# Mutational analysis of a minibinder designed against hemerythrin

The target was hemerythrin from Burkholderiales.

Target sequence: MDNIYEALRESHDLQRKLCRQLVRIKPEDPRAQEIYRELRIELAAHAAAEERFLYAPILLDDLGLKPSRHALSEHHEIDECVEALGEARDNPKAWPELAKKLSHEVHHHLKEEETKFFQLSGKILSELQKSSLAGKYRRDLKRMRGVVA

Starting binder sequence: QSKKQHKKVKKALLALIKRPGMKLNYRDVFEEAKKRNVKTKKEMKKFLDEVLEDDTDIKFLKKLAEYFTVKELIKIFLAPR

The predicted pose of the binder on its target:
Amino acid sequence: MDNIYEALRESHDLQRKLCRQLVRIKPEDPRAQEIYRELRIELAAHAAAEERFLYAPILLDDLGLKPSRHALSEHHEIDECVEALGEARDNPKAWPELAKKLSHEVHHHLKEEETKFFQLSGKILSELQKSSLAGKYRRDLKRMRGVVA
Amino acid sequence: QSKKQHKKVKKALLALIKRPGMKLNYRDVFEEAKKRNVKTKKEMKKFLDEVLEDDTDIKFLKKLAEYFTVKELIKIFLAPR
Repeated sequence: MDNIYEALRESHDLQRKLCRQLVRIKPEDPRAQEIYRELRIELAAHAAAEERFLYAPILLDDLGLKPSRHALSEHHEIDECVEALGEARDNPKAWPELAKKLSHEVHHHLKEEETKFFQLSGKILSELQKSSLAGKYRRDLKRMRGVVA
Repeated sequence: QSKKQHKKVKKALLALIKRPGMKLNYRDVFEEAKKRNVKTKKEMKKFLDEVLEDDTDIKFLKKLAEYFTVKELIKIFLAPR
């Protein structure tokens, strides 16, 4: 049976894969910009769907407010790393360090979610919610990929 | 305390509504609420049932309508980006 955590992990796995590719590729390789674009799209779309169908549902619970605020601040840091890297498109000296910083922030955030945030949200969400939110997240992720492309 | 909690929830809402292109920002929804002169929590909850389709969104915004006044919600969601 599908659940929200399984759905989120699928996007997390793709994000980690794209981060590894981004860090390994030379900045001068034209595929570097293709990888960056795919990562930017997935990060933005995932954040939107996750905020809507995981963070918002738990935000007003006493257990959910502080972790959700922390997770939102980490999404913001990732957004800033994505923007900074995009601005370095024509700067091959700056690009590698910014790509590594983005990858680090993504890996840190995803690890915290998978080891801490998911368990905490599991104390708040019912089993029915975990199942129903999966479908909503998946549909919104697909929609948002189109919106942010 | 309630005032400290209010500030934290407001900051979280501002972070949520800044995400470009997502439905959760609800700017068009709260512009419509203002246009229709929605004033009370009861009116806001009925309005949300009428204009939104997704039950998760409706439930979230109804919880916010219990937490904030209608005037506060409109101000938060229509704030400059």

All structures and outcomes described here were computed rather than measured, with each effect on binding inferred from a model of the complex.

(1) The first candidate combined the binder mutations F60->Q and Y67->F, and by the model it was far less likely to bind than the starting design. Both positions lay in helix 4, where F60 had rested against target A56 and L59, and Y67 had grazed target L60. The candidate could not be placed reliably on the target. A polar amide was plausibly a poor substitute for an aromatic ring on this nonpolar surface, although the two mutations were not separated.

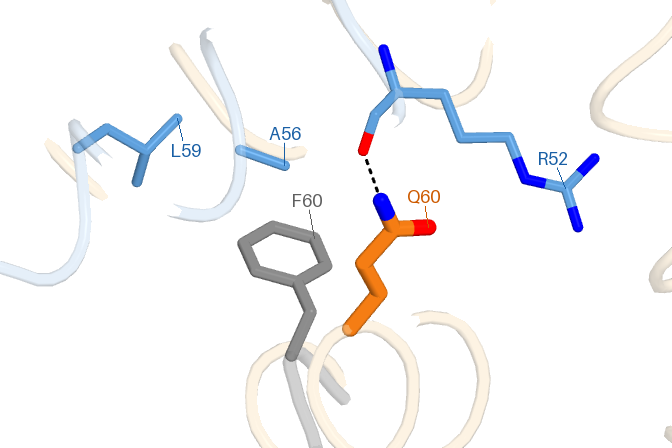
The F60->Q site near target R52, A56 and L59, with the old side chain in gray, the new one in orange and target residues in blue. In every panel, a dashed line is a polar contact in that particular model; the text counts only contacts that most of the models share.

(2) D54->L, in the loop before helix 4, was predicted to be strongly deleterious. The aspartate had lain against target F53 and K136 and formed a salt bridge with the latter. Leucine kept only the contact with F53, while binder K23 lost touch with target R52 and binder F60 with target L59. Nonpolar contact apparently could not replace the charge pairing.

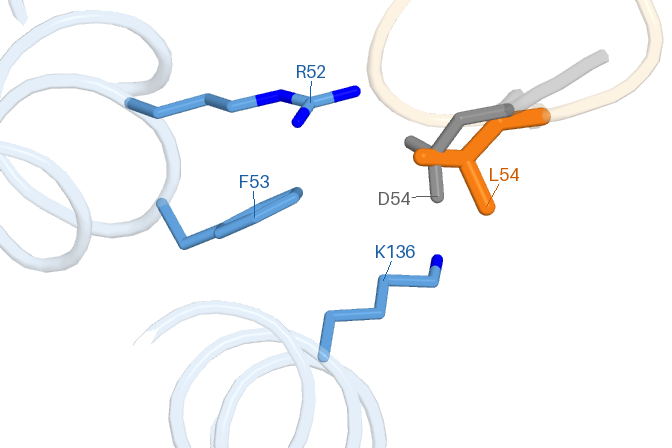
D54->L beside target R52, F53 and K136.

(3) With L13->Q in helix 1, the modelled interaction became much weaker. L13 had made no consistent contact with the target, yet its replacement left the model without a dependable binding arrangement. The contacts did not explain this, though the leucine may have supported the binder's own hydrophobic core.

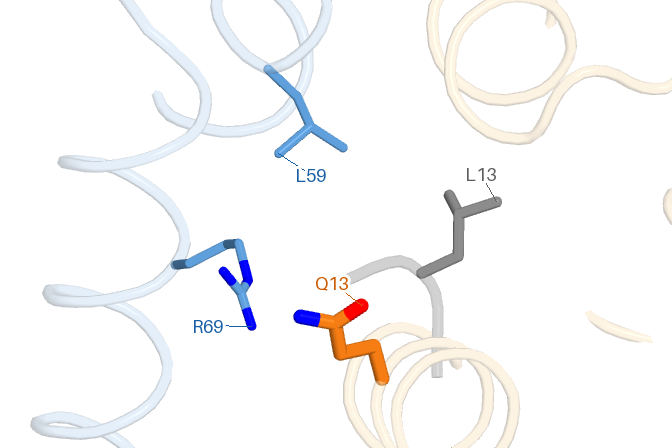
L13->Q overlaid on the earlier design's pose, with target L59 and R69.

(4) The pair Y26->F and K63->Q was predicted to be beneficial. Position 26, in helix 2, had no regular partner on the target before or after, and position 63, in helix 4, only brushed target P57 and L60 as either residue. Removing a hydroxyl group or a positive charge may have helped indirectly, but the contacts offered no explanation and neither mutation could be credited alone. This candidate became the working design.

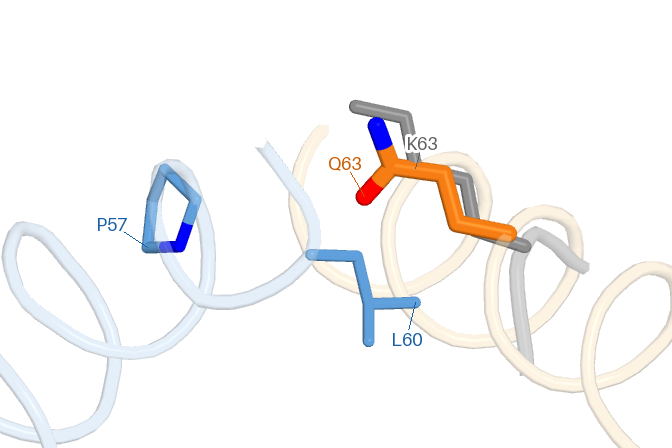
K63->Q next to target P57 and L60.

(5) N25->T, in helix 2, made the binder far less likely to bind, according to the model. The asparagine had no persistent contact with the target, and the threonine variant yielded no trustworthy complex. No lost contact accounted for the result; one possibility was that a β-branched side chain disturbed the local backbone.

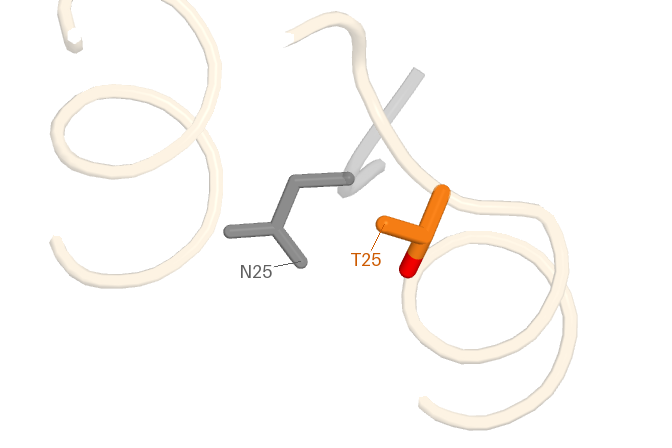
N25->T overlaid on the earlier design's pose, with no target residue close enough to be drawn.

(6) Combining N25->T with K45->Q was also predicted to be strongly deleterious. Like N25, K45 in helix 3 had not engaged the target consistently, and again the binding arrangement was uncertain. Since N25->T had done the same alone, the candidate showed only that K45->Q did not rescue it.

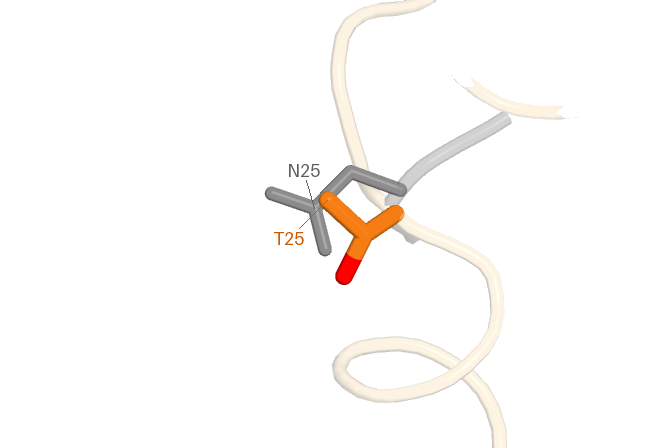
The N25->T site of the double mutant, overlaid on the earlier design's pose, with no target residue within drawing range.

(7) D54->E greatly weakened the modelled interaction. Glutamate retained the negative charge but kept neither the packing nor the salt bridge that aspartate had made with target K136. Binder D55 also lost its salt bridge to K136, and binder L24 its contact with target R52. Taken with the leucine variant, this suggested that the loop position needed both the charge and the short reach of aspartate.

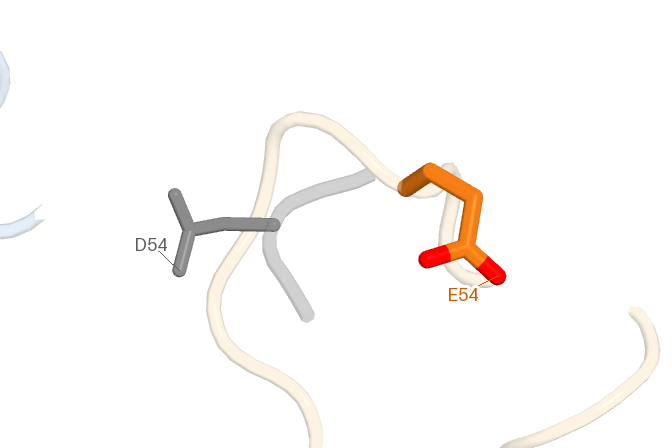
D54->E with the old binder laid onto the new pose and no target residue near enough to appear.

(8) A candidate carrying R19->D and M22->F was much less likely to bind, by the model. From the loop after helix 1, R19 had contacted target A47, A48 and E51 and formed salt bridges with E51 and D79, while M22 in helix 2 had lain against target A48, E51 and R52. In the shifted complex, D19 only skimmed target L72, S73 and H76, F22 moved onto L72, and helix 1 rearranged its contacts. Repulsion between the new aspartate and the target's acidic residues was a reasonable explanation, but the phenylalanine may have contributed.

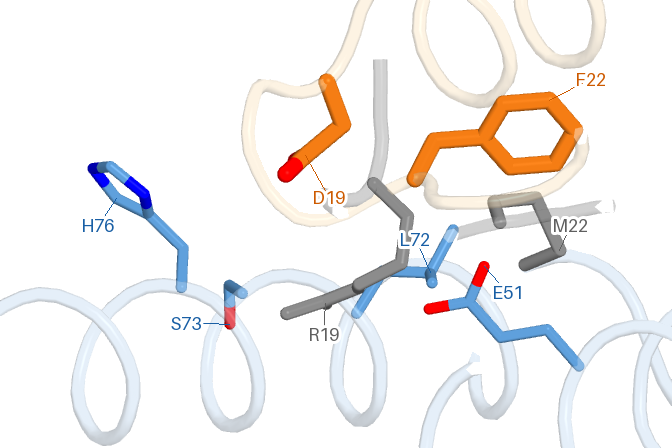
R19->D and M22->F with the old binder laid onto the new pose, showing target E51, L72, S73 and H76.

(9) R19->L was predicted to be neutral. The salt bridges to target E51 and D79 disappeared, and leucine instead leaned against E51 and L72. The binder shifted so that its A12, L13 and L16 met target R69, L59 and A56, respectively. Binder Q5 left target L65, and binder K8 moved away from the similarly charged target R69. The new packing and reduced repulsion may have offset the lost salt bridges. With no net gain, the working design kept R19.

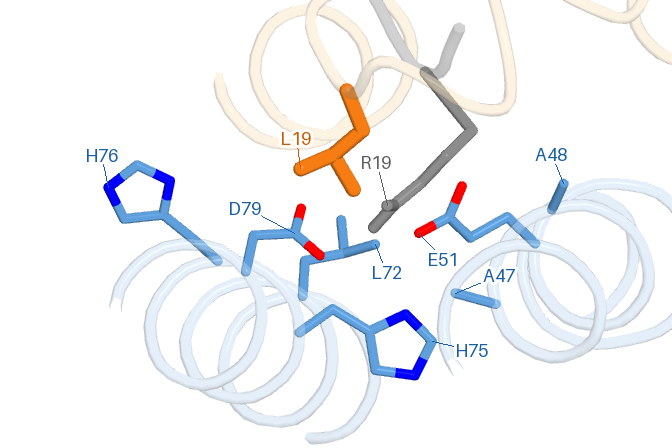
R19->L among target residues including E51, L72 and D79.

(10) The modelled interaction became weaker with L64->F in helix 4. Leucine had touched target L60, and the larger ring reached both L59 and L60. Binder L16 and Q63 gained contacts with target A56 and L60, respectively, but binder D54 no longer packed against target K136, nor binder F60 against target L59. The extra bulk may have unsettled the seating of helix 4, so that broader local contact brought no overall benefit.

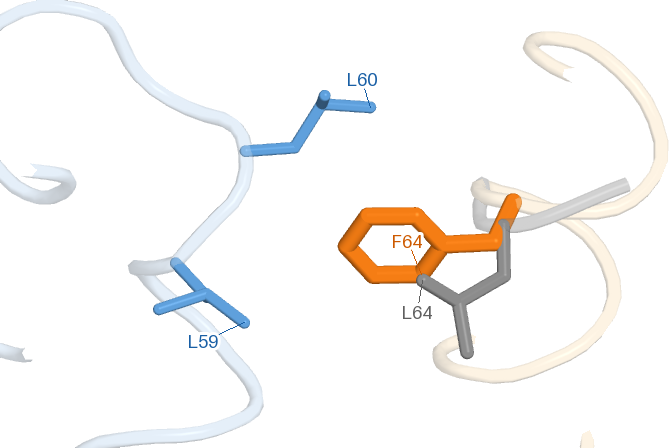
L64->F against target L59 and L60.

(11) For D55->A, at the start of helix 4, the prediction was strongly deleterious. Alanine could not replace the salt bridge to target K136 and made no lasting contact of its own. Binder D54 also lost its packing against K136, and binder K23 came close to the like charge of target R143. The two adjacent aspartates appeared to hold the target lysine jointly.

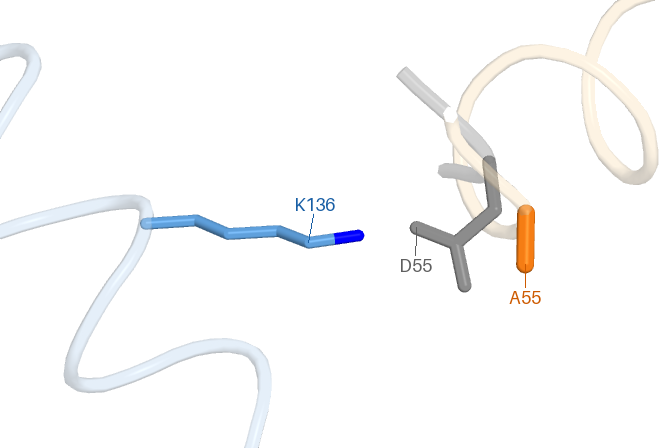
D55->A and target K136.

(12) L16->K together with M22->D left the binder far less likely to bind in the model. L16, in helix 1, had contacted target E51 and L72, and M22 had contacted target A48, E51 and R52. Although the new charges might have complemented E51 and R52, no credible complex emerged. These positions probably needed nonpolar side chains to cover the target surface, but their separate contributions were unresolved.

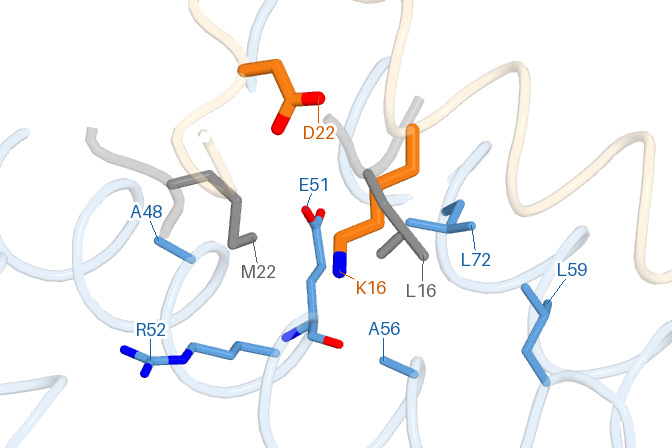
L16->K and M22->D overlaid on the earlier design's pose, near target residues including E51, R52 and L72.

(13) Introducing D57->Y and F60->K into helix 4 made the modelled interaction much weaker. D57 had formed a salt bridge with target R52, whereas tyrosine found no stable partner. The binder adopted a different pose, in which K60 abandoned the phenylalanine's site on target A56 and L59. It instead contacted target L60, hydrogen-bonded to that residue's backbone and formed a salt bridge with target D62. These new interactions evidently did not compensate for the combined loss of a charge pair and an aromatic contact.

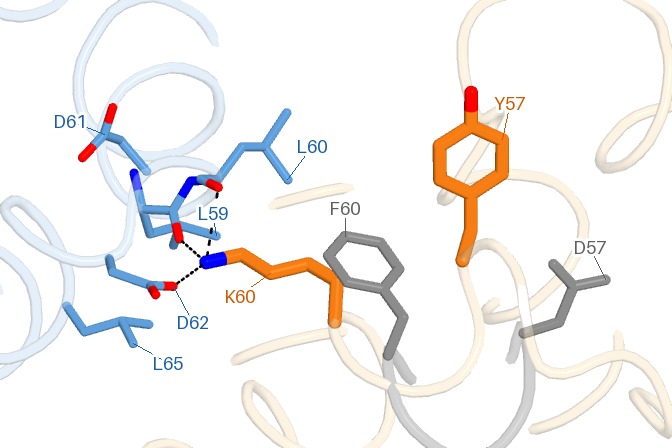
D57->Y and F60->K with the old binder laid onto the new pose, showing target residues including L59, L60 and D62.

(14) K8->Q with R19->K was predicted to be highly deleterious. Glutamine in helix 1 stayed against target R69 without the former like-charge clash, and K19 preserved the salt bridges to target E51 and D79. However, position 19 lost contact with target A47 and A48, and binder F60 with target L59. Because the neutral R19->L had also given up A47 and A48, the contacts did not readily explain so large a decline, and it could not be assigned to either mutation.

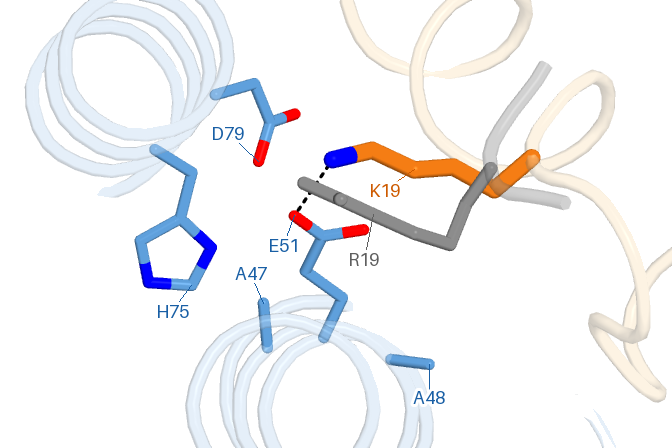
R19->K near target residues including A48, E51 and D79.

(15) By the model, Y67->Q made binding far less likely. In the working design the tyrosine ring lay against target L60, which glutamine only grazed. The binder shifted, and its M22 lost contact with target A48. A broad aromatic side chain in this part of helix 4 probably covered the target leucine better than a flexible amide could.

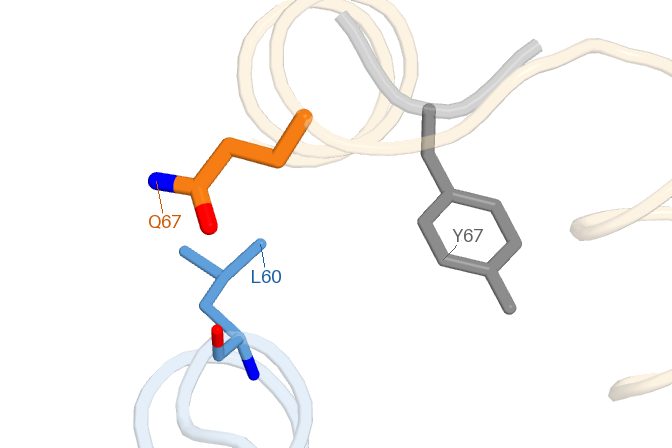
Y67->Q beside target L60.

(16) V9->Y, in helix 1, strengthened the modelled interaction. Valine had contacted target L60 and L65; tyrosine kept both, extended to L59 and D61, and hydrogen-bonded to target D62, including its backbone. As the binder shifted, its Q5 traded target L65 for a hydrogen bond to D62, its A12 and L13 met target R69 and L59, and its K8 left the repulsive neighbourhood of R69. A ring with a polar tip seemed well suited to a nonpolar patch with an acidic rim, though the repositioning may also have mattered. The mutation was carried into the working design.

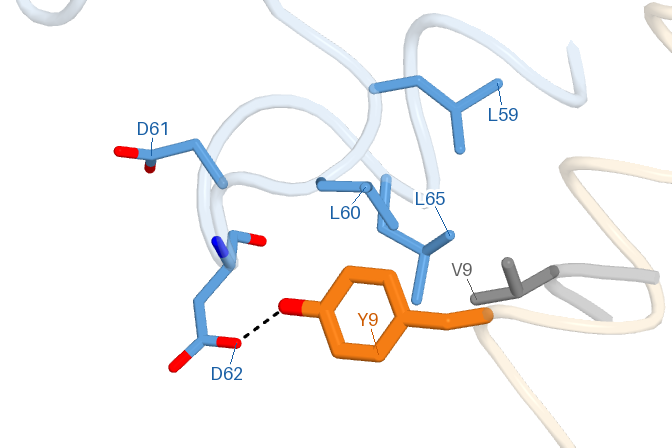
V9->Y among target L59, L60, D61, D62 and L65.

(17) Q5->K, also in helix 1, left the modelled interaction essentially unchanged. The hydrogen bond to target D62 became a salt bridge, and binder K11 came into contact with target R69. Near the end of the helix, where solvent probably competed for both partners, a charge pair seemed to offer little over a neutral hydrogen bond. Q5 was retained.

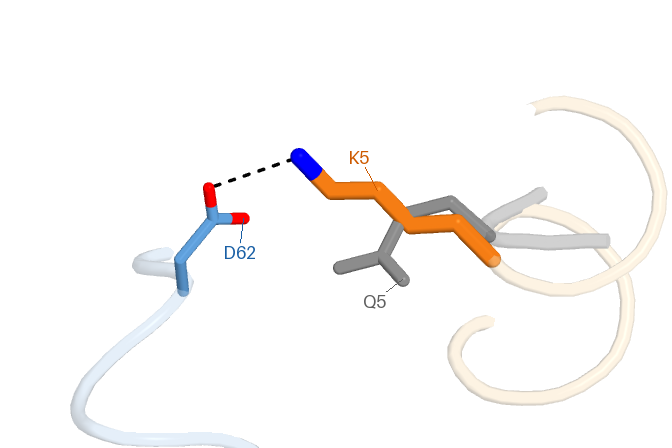
Q5->K and target D62.

(18) The predicted effect of Y9->T was neutral. Threonine made only glancing contact with target L59 and L65 and lost the hydrogen bonds to target D62, while binder Y67 lost its packing against target L60. The contacts did not explain this tolerance, which cautioned against attributing the earlier gain solely to the tyrosine's own interactions. The working design kept Y9.

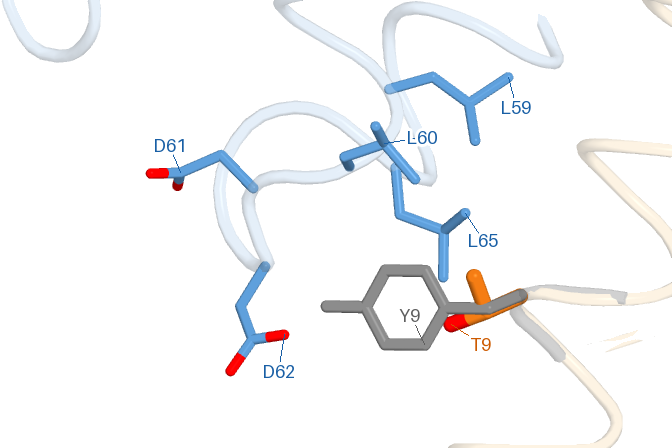
Y9->T near target residues including L59, D62 and L65.

The best design overall was candidate 16, which carried V9->Y, Y26->F and K63->Q. Its interface was modelled with confidence, and it was predicted to be far more likely to bind than the starting design.

Final binder sequence: QSKKQHKKYKKALLALIKRPGMKLNFRDVFEEAKKRNVKTKKEMKKFLDEVLEDDTDIKFLKQLAEYFTVKELIKIFLAPR

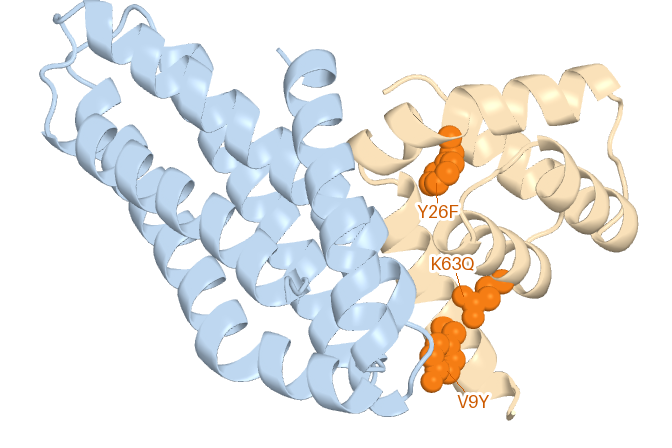
The final complex, with the target in pale blue, the binder in pale orange and the side chains that differ from the start as orange spheres.

The predictions favored a binder that covered the target's nonpolar surface at A56, L59, L60, L65 and L72 with hydrophobic side chains, supplied in the final design by Y9, A12, L13, L16, F60 and Y67. They also favored short acidic residues opposite the target's basic ones: binder D54 and D55 at target K136, supported by a hydrogen bond from binder T56, and, on less direct evidence, binder D57 at target R52. Binder N25 was best left in place, and in the final model it lay against target R52 and hydrogen-bonded to target R143. Other binder positions allowed some choice, with arginine or leucine at 19, glutamine or lysine at 5, and tyrosine or threonine at 9.

The predictions argued against removing the charge at binder position 54 or 55, lengthening D54, enlarging L64, or replacing L13 or Y67 with glutamine. Polar or charged residues at binder positions 16, 22 and 60, and an acid at 19 facing target E51 and D79, also appeared unfavorable, although these were tested only in combinations.